Biochemist: The target is an Hpt domain-containing protein from Desulfobacterales.

Target sequence: MKQTITVKSKIKKFIPQFLENTKNDIELLKKSLQAKNYDEIHRNAHSMKGYAKPFGFGYLGELAAQLQQAAKDQAFEDAESLIEELDEYYDNIEIVYS

Starting minibinder: QFFFFFTGKERREKRREAKKFFEGMVRMFIRQARQLEKKKKKSKISKKEKKKTKKQIQQLLKYMLQLELIYAYDIKNNGSFFLN

Computed backbone of the complex, before any changes:
Amino acid sequence: MKQTITVKSKIKKFIPQFLENTKNDIELLKKSLQAKNYDEIHRNAHSMKGYAKPFGFGYLGELAAQLQQAAKDQAFEDAESLIEELDEYYDNIEIVYS
Amino acid sequence: QFFFFFTGKERREKRREAKKFFEGMVRMFIRQARQLEKKKKKSKISKKEKKKTKKQIQQLLKYMLQLELIYAYDIKNNGSFFLN
Repeated sequence: MKQTITVKSKIKKFIPQFLENTKNDIELLKKSLQAKNYDEIHRNAHSMKGYAKPFGFGYLGELAAQLQQAAKDQAFEDAESLIEELDEYYDNIEIVYS
Repeated sequence: QFFFFFTGKERREKRREAKKFFEGMVRMFIRQARQLEKKKKKSKISKKEKKKTKKQIQQLLKYMLQLELIYAYDIKNNGSFFLN
């Protein structure tokens, strides 16, 4: 499903780096899940939760918060589902500049 | 006096929110720069890779400076950028 994100034009120049970083974080989450490294998942999710909203990506931040909790609980299946949803969300981003 | 008190409280709340947004964005760039510095120091990578990594770090520092200028502007305009 397409996810339309409205981003302020004044930060347009930072968006390519933000998207690259988000993709790298999602790939790290996949590796950390396979290793059952919940500390790394928790730290990574905490970071993503912190940077998502300022860039205009509120739903990304909501998923990251849920993932942070799943990592704290060491809930493998919940973490797996949330990481898959993060990956799908990322692949369906469409940005509109205001 | 009552109207002035409300205006002052609103300004403090907007500044707090703008600071949170600024810190979130800067923290992402800082984390990336630290990761690249560690990669550059601890890896036996080629001269070409070291030069590429140095350029990436320089670009991140440039972005952090540009973001600091936007934040300074936003504080002078009561959070008009980060909150609007």

Structural biologist: All the structures and binding outcomes we discuss are computed, not measured.

Biochemist: The first step is M25->H, in the binder's first helix. What's the predicted effect on binding?

Structural biologist: Strongly negative. The binder's M25 rests against the target's I11, P54 and F55, and with histidine there is no reliable model of the complex. That nonpolar patch probably suits a flexible, greasy chain better than a polar ring.

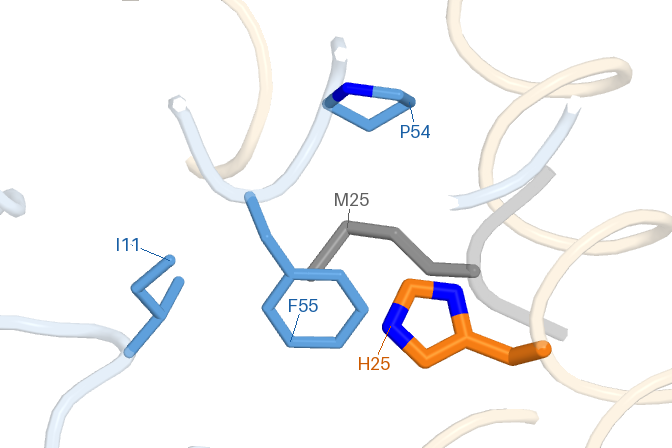
M25->H beside the target's I11, P54 and F55, with the old side chain gray, the new one orange and target residues blue. These views use one predicted model apiece and draw its polar contacts as dashes; the text goes by what most predictions agree on, which may be fewer bonds.

Biochemist: Would Y63->Q/N84->Q be expected to bind better or worse than the parent sequence?

Structural biologist: Far worse, with no trustworthy placement. Y63, in the binder's second helix, lies against the target's F14, while the terminal N84 has a backbone hydrogen bond to the target's K8. Losing an aromatic partner for F14 is a plausible cost, but I can't separate the two swaps.

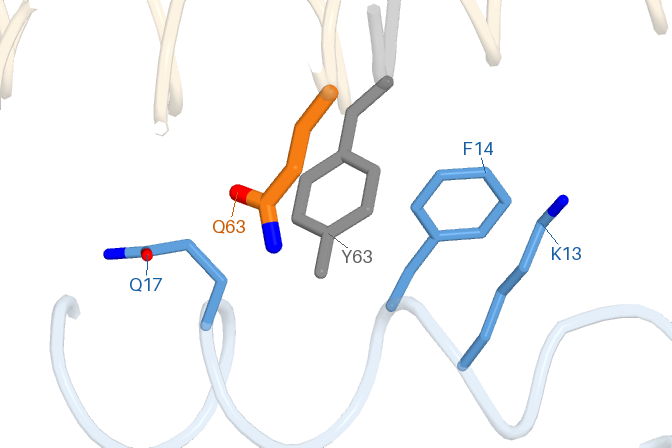
Y63->Q with the target's K13, F14 and Q17.

Biochemist: If Q66->W, in the second helix, were built, would it beat the parent sequence?

Structural biologist: Probably not; it's predicted to fall far short. The binder's Q66 also touches the target's F14. Tryptophan might seem a natural partner for that ring, yet the binding mode becomes uncertain, perhaps because there is too little room.

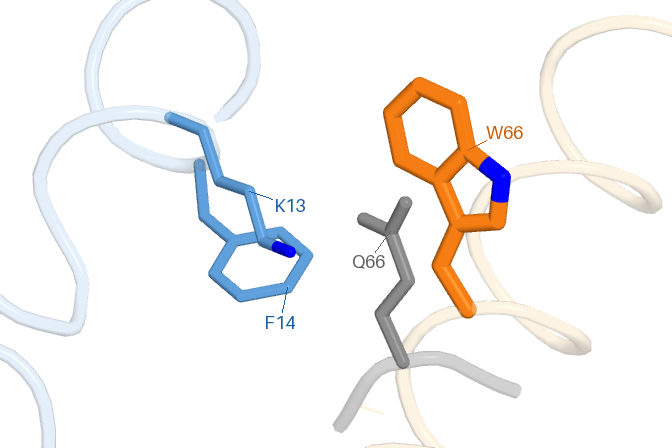
Q66->W with the target's K13 and F14.

Biochemist: Is F21->D/M25->H modelled as binding more tightly or more loosely?

Structural biologist: Much more loosely, and without a dependable pose. In the parent sequence, F21 of the first helix leans on the target's K53 and P54, next to the patch that M25 covers. The histidine is already damaging alone, so this tells us little about the aspartate.

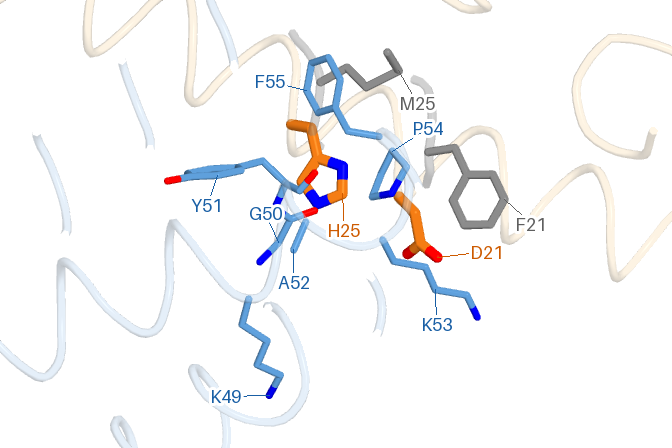
F21->D/M25->H laid onto the earlier design's pose, near target residues including K53, P54 and F55.

Biochemist: Briefly: Q66->D and binding?

Structural biologist: It's predicted to improve it. The binder's D66 keeps the contact with the target's F14 and now also lies against K13, forming a salt bridge. A short acidic side chain seems to supply the charge that lysine favors without crowding the ring. This becomes the parent sequence.

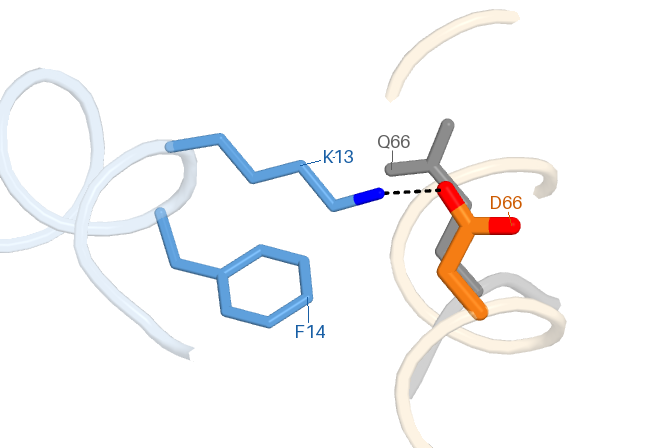
Q66->D with the target's K13 and F14.

Biochemist: What does F81->Y, in the binder's tail, do to predicted binding?

Structural biologist: The effect is strongly negative. F81 nestles among the target's K8, K10 and I11, with a backbone hydrogen bond to K8. Tyrosine adds only a hydroxyl, yet no convincing complex emerges. That polar group may be hard to accommodate, though the contacts don't settle it.

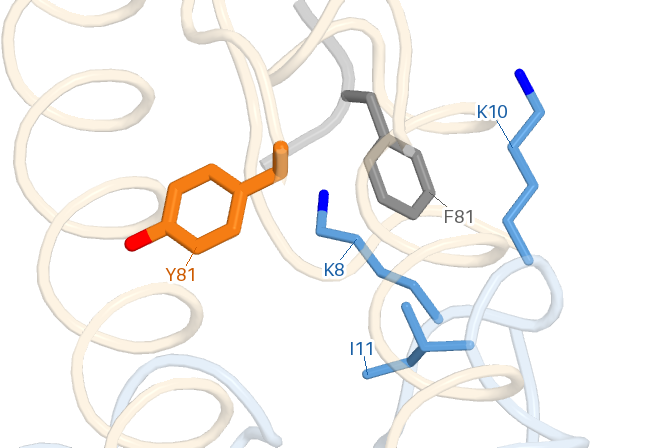
F81->Y laid onto the earlier design's pose, with the target's K8, K10 and I11.

Biochemist: Does E17->Y, in the first helix, come out better or worse?

Structural biologist: Far worse in the prediction, which can't place the binder with confidence. The binder's E17 only grazes the target's K53. An acid near that lysine might help, but so slight a contact doesn't explain so large a loss.

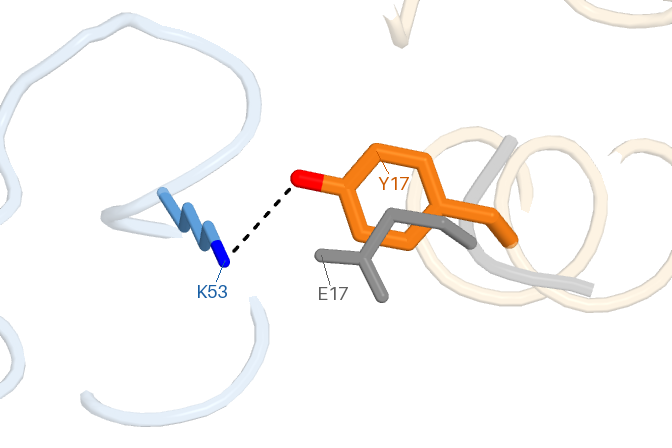
E17->Y with the target's K53.

Biochemist: Suppose D66->Y/N84->D were made. Would it outdo the parent sequence?

Structural biologist: Probably not; the computed result is far poorer, and the pose is unresolved. Tyrosine removes the acid that pairs with the target's K13 and adds bulk beside F14, echoing the tryptophan there. The binder's N84, whose backbone bonds to the target's K8, changes too, so the blame may be shared.

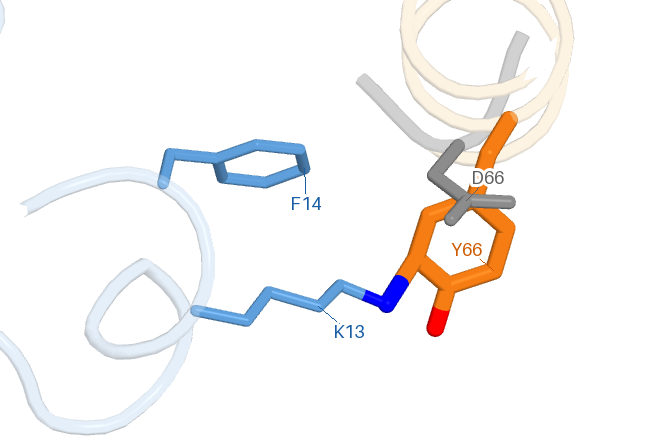
D66->Y with the target's K13 and F14.

Biochemist: Should M28->V, in the first helix, bind more tightly or more loosely?

Structural biologist: Much more loosely, by prediction. The binder's M28 reaches in among the target's F18, N21, Y51 and F55, and valine yields no credible arrangement. Being nonpolar apparently isn't enough: a short, branched side chain probably can't fill this largely aromatic pocket, and it is less at home in a helix.

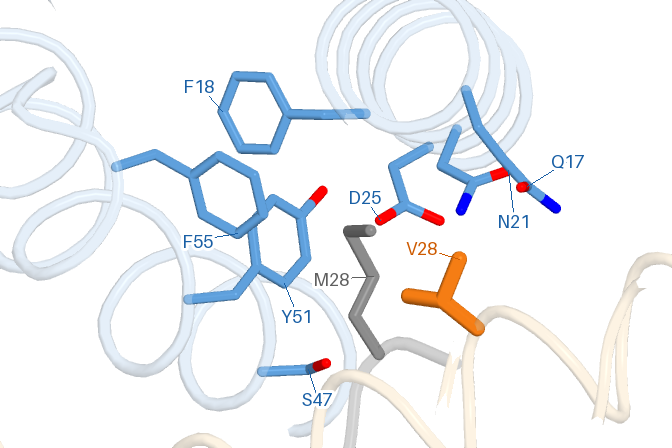
M28->V with target residues including F18, N21, Y51 and F55.

Biochemist: In short: M25->Q/Y63->N and binding?

Structural biologist: It's expected to impair it severely, leaving the docking in doubt. In the parent sequence, M25 covers the target's I11, P54 and F55, while Y63 meets F14 and hydrogen-bonds to the backbone of K13. Both swaps put polar amides against nonpolar surfaces, and either could be responsible.

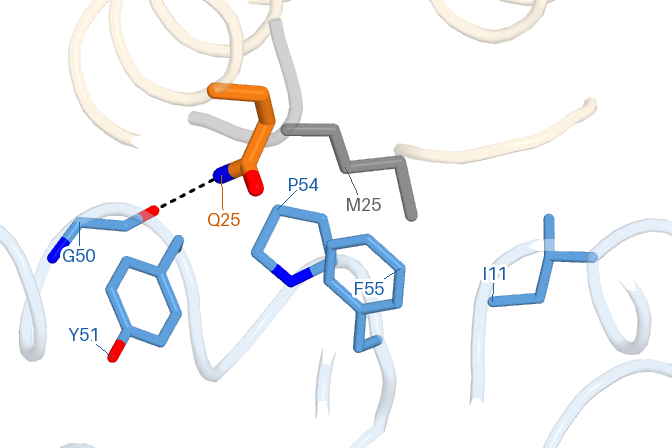
M25->Q with target residues including I11, P54 and F55.

Biochemist: This step returns to M25->H, now with D66 in place. What's the computed effect?

Structural biologist: Strongly negative again, with no reliable pose. The binder's salt bridge to the target's K13 apparently can't make up for taking methionine away from I11, P54 and F55.

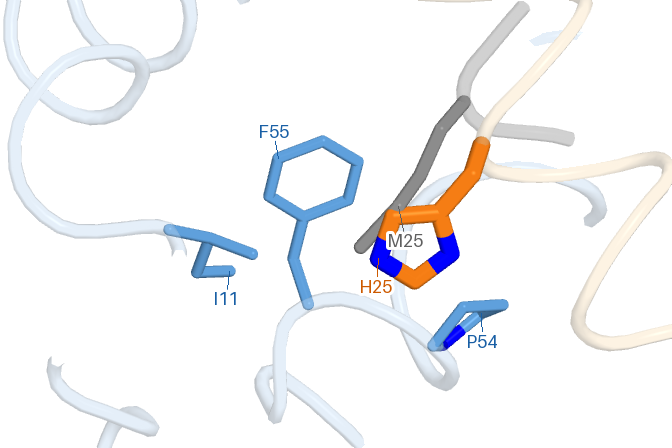
M25->H with the target's I11, P54 and F55.

Biochemist: Is F29->H, in the first helix, predicted to be better or worse than the parent sequence?

Structural biologist: Far worse. The binder's F29 sits against the target's F14 and Q17, and with histidine the model finds no position it trusts. Histidine keeps a flat ring but is smaller and more polar, so I infer that hydrophobic coverage matters here.

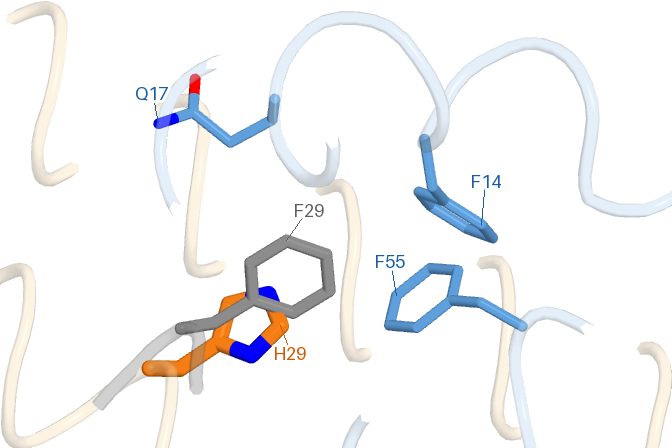
F29->H laid onto the earlier design's pose, with the target's F14, Q17 and F55.

Biochemist: Would N84->W, if built, beat the parent sequence?

Structural biologist: Probably not; it's predicted to fall plainly short. The binder's last residue keeps its backbone hydrogen bond to the target's K8, as it can without relying on its side chain, and the large ring finds no new partner. The contacts don't explain the decline.

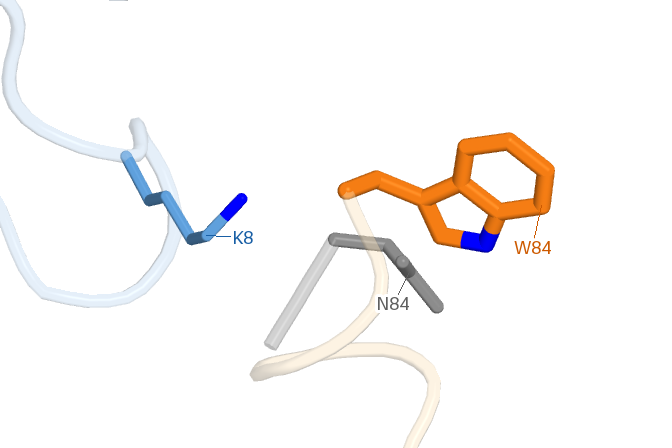
N84->W with the target's K8.

Biochemist: Does F21->D/R31->K, both in the first helix, tighten or loosen the modelled binding?

Structural biologist: It tightens it greatly. The binder's D21 still touches the target's P54 but gives up the contact with K53. Its K31 keeps the salt bridge arginine makes to the target's D25 and adds a hydrogen bond to S47, one that R31 has in the starting design but not in the parent sequence.

Elsewhere, the binder's Q32 gains a hydrogen bond to the backbone of the target's Q17, and its D74 gains a salt bridge to the target's K10. That suggests the whole binder settles a little differently, though neither swap can take the credit alone. Both carry forward with D66 as the new parent sequence.

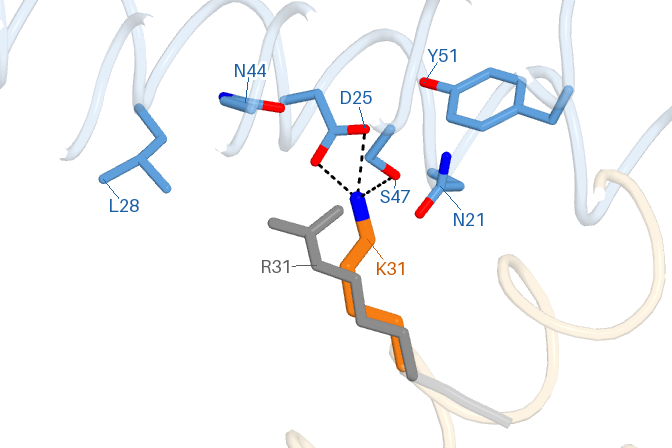
R31->K with target residues including D25, N44 and S47.

Biochemist: Briefly: E23->G, in the first helix, and binding?

Structural biologist: It's predicted to impair it badly, with no well-defined complex. The binder's E23 has no lasting contact with the target, so contacts offer no explanation. Glycine tends to destabilize helices, and it may weaken the one that presents M25, M28 and F29.

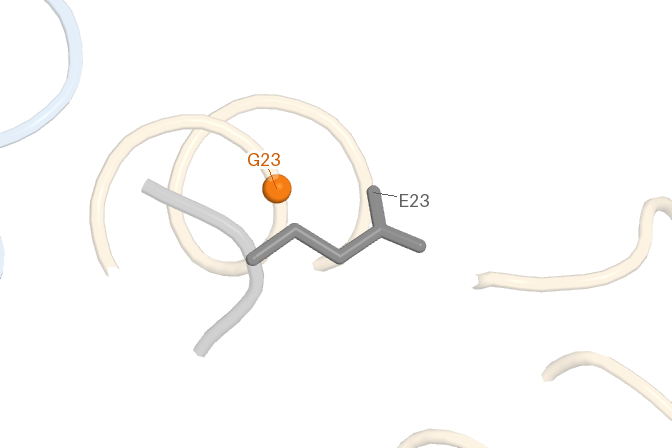
E23->G, with no target residue close enough to be drawn.

Biochemist: What's the predicted effect of M25->H/M28->F?

Structural biologist: Strongly negative, although here the new contacts can be traced. The binder's H25 keeps methionine's contacts with the target's P54 and F55, adds I11, and hydrogen-bonds to the P54 backbone. Its F28 meets the same F18, N21, Y51 and F55 as M28 does.

Other contacts shift. The binder's D21 leaves the target's P54 for a salt bridge with K8, its Q32 trades the Q17 backbone for another hydrogen bond to that residue, and its Y71 reaches the target's K10. Its K31 loses the salt bridge to the target's D25. New contacts evidently needn't mean a better fit, and with histidine present I can't judge F28 by itself.

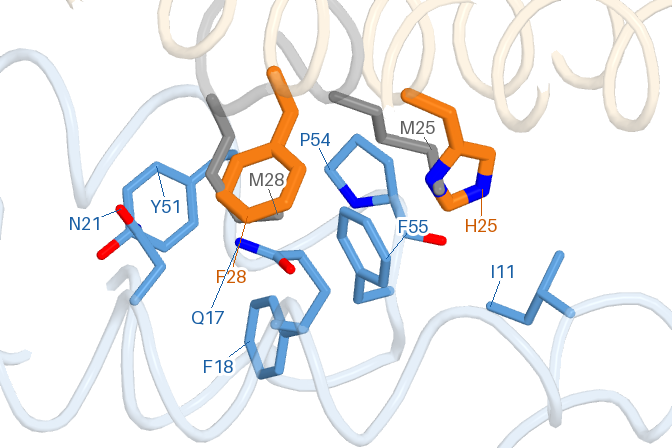
M25->H/M28->F with target residues including F18, Y51, P54 and F55.

Biochemist: Would M25->H/Y63->N be expected to bind better or worse than the parent sequence?

Structural biologist: Far worse. The binder's H25 again touches the target's I11 as well as P54 and F55. Its N63 still meets the target's F14 but loses tyrosine's hydrogen bond to the K13 backbone, perhaps for lack of reach.

The binder's D21 again moves from the target's P54 to pair with K8, and its Q32 loses the bond to the target's Q17 backbone. Its K31 gains a hydrogen bond to the target's N44 and settles against S47. The recurring shifts hint that histidine alters how the first helix sits, though both swaps may contribute.

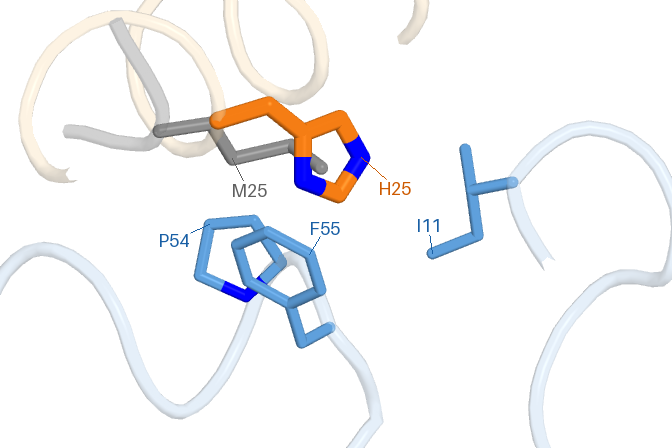
M25->H with the target's I11, P54 and F55.

Biochemist: Which design comes out best overall?

Structural biologist: The one carrying F21->D/R31->K/Q66->D. It's predicted to bind far better than the starting design, and its interface is modelled with confidence.

Final sequence: QFFFFFTGKERREKRREAKKDFEGMVRMFIKQARQLEKKKKKSKISKKEKKKTKKQIQQLLKYMLDLELIYAYDIKNNGSFFLN

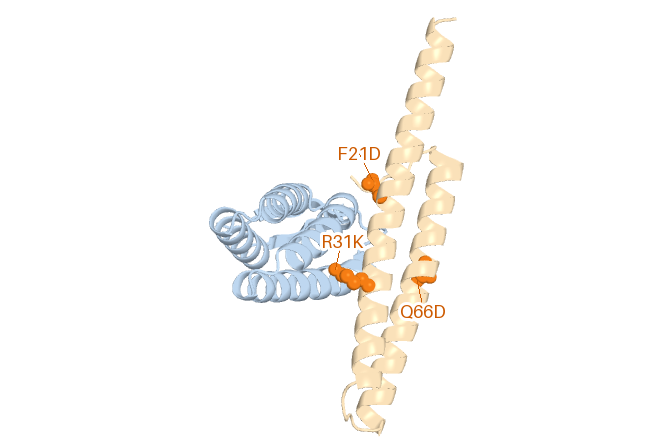
The whole final complex, with the target pale blue, the binder pale orange and the side chains that differ from the start as orange spheres.

Biochemist: So what does this target want from a binder?

Structural biologist: The predictions favor a nonpolar core bordered by matched charges. On the binder, they favor methionine at 25 over the target's P54 and F55, and a long nonpolar side chain like M28 for the target's F18, Y51 and F55 pocket. The binder's F29, Y63, L67 and I70 surround the target's F14, while its Q32 and L60 meet Q17. In the final model, the binder's tail holds the target's K10 through the F82 backbone and covers I11 and P54 with L83.

Around that core, they favor a short acid at binder position 66 for the target's K13, with D74 facing the target's K10. They also favor the binder's D21 and K31 as a pair, the lysine engaging the target's D25 and S47.

They disfavor histidine at binder positions 25 and 29, valine at 28, large aromatics at 66 and, less certainly, polar amides at 25 or 63. Even at the margins, they argue against tyrosine at 17 or 81, tryptophan at 84 and glycine at 23 in the first helix.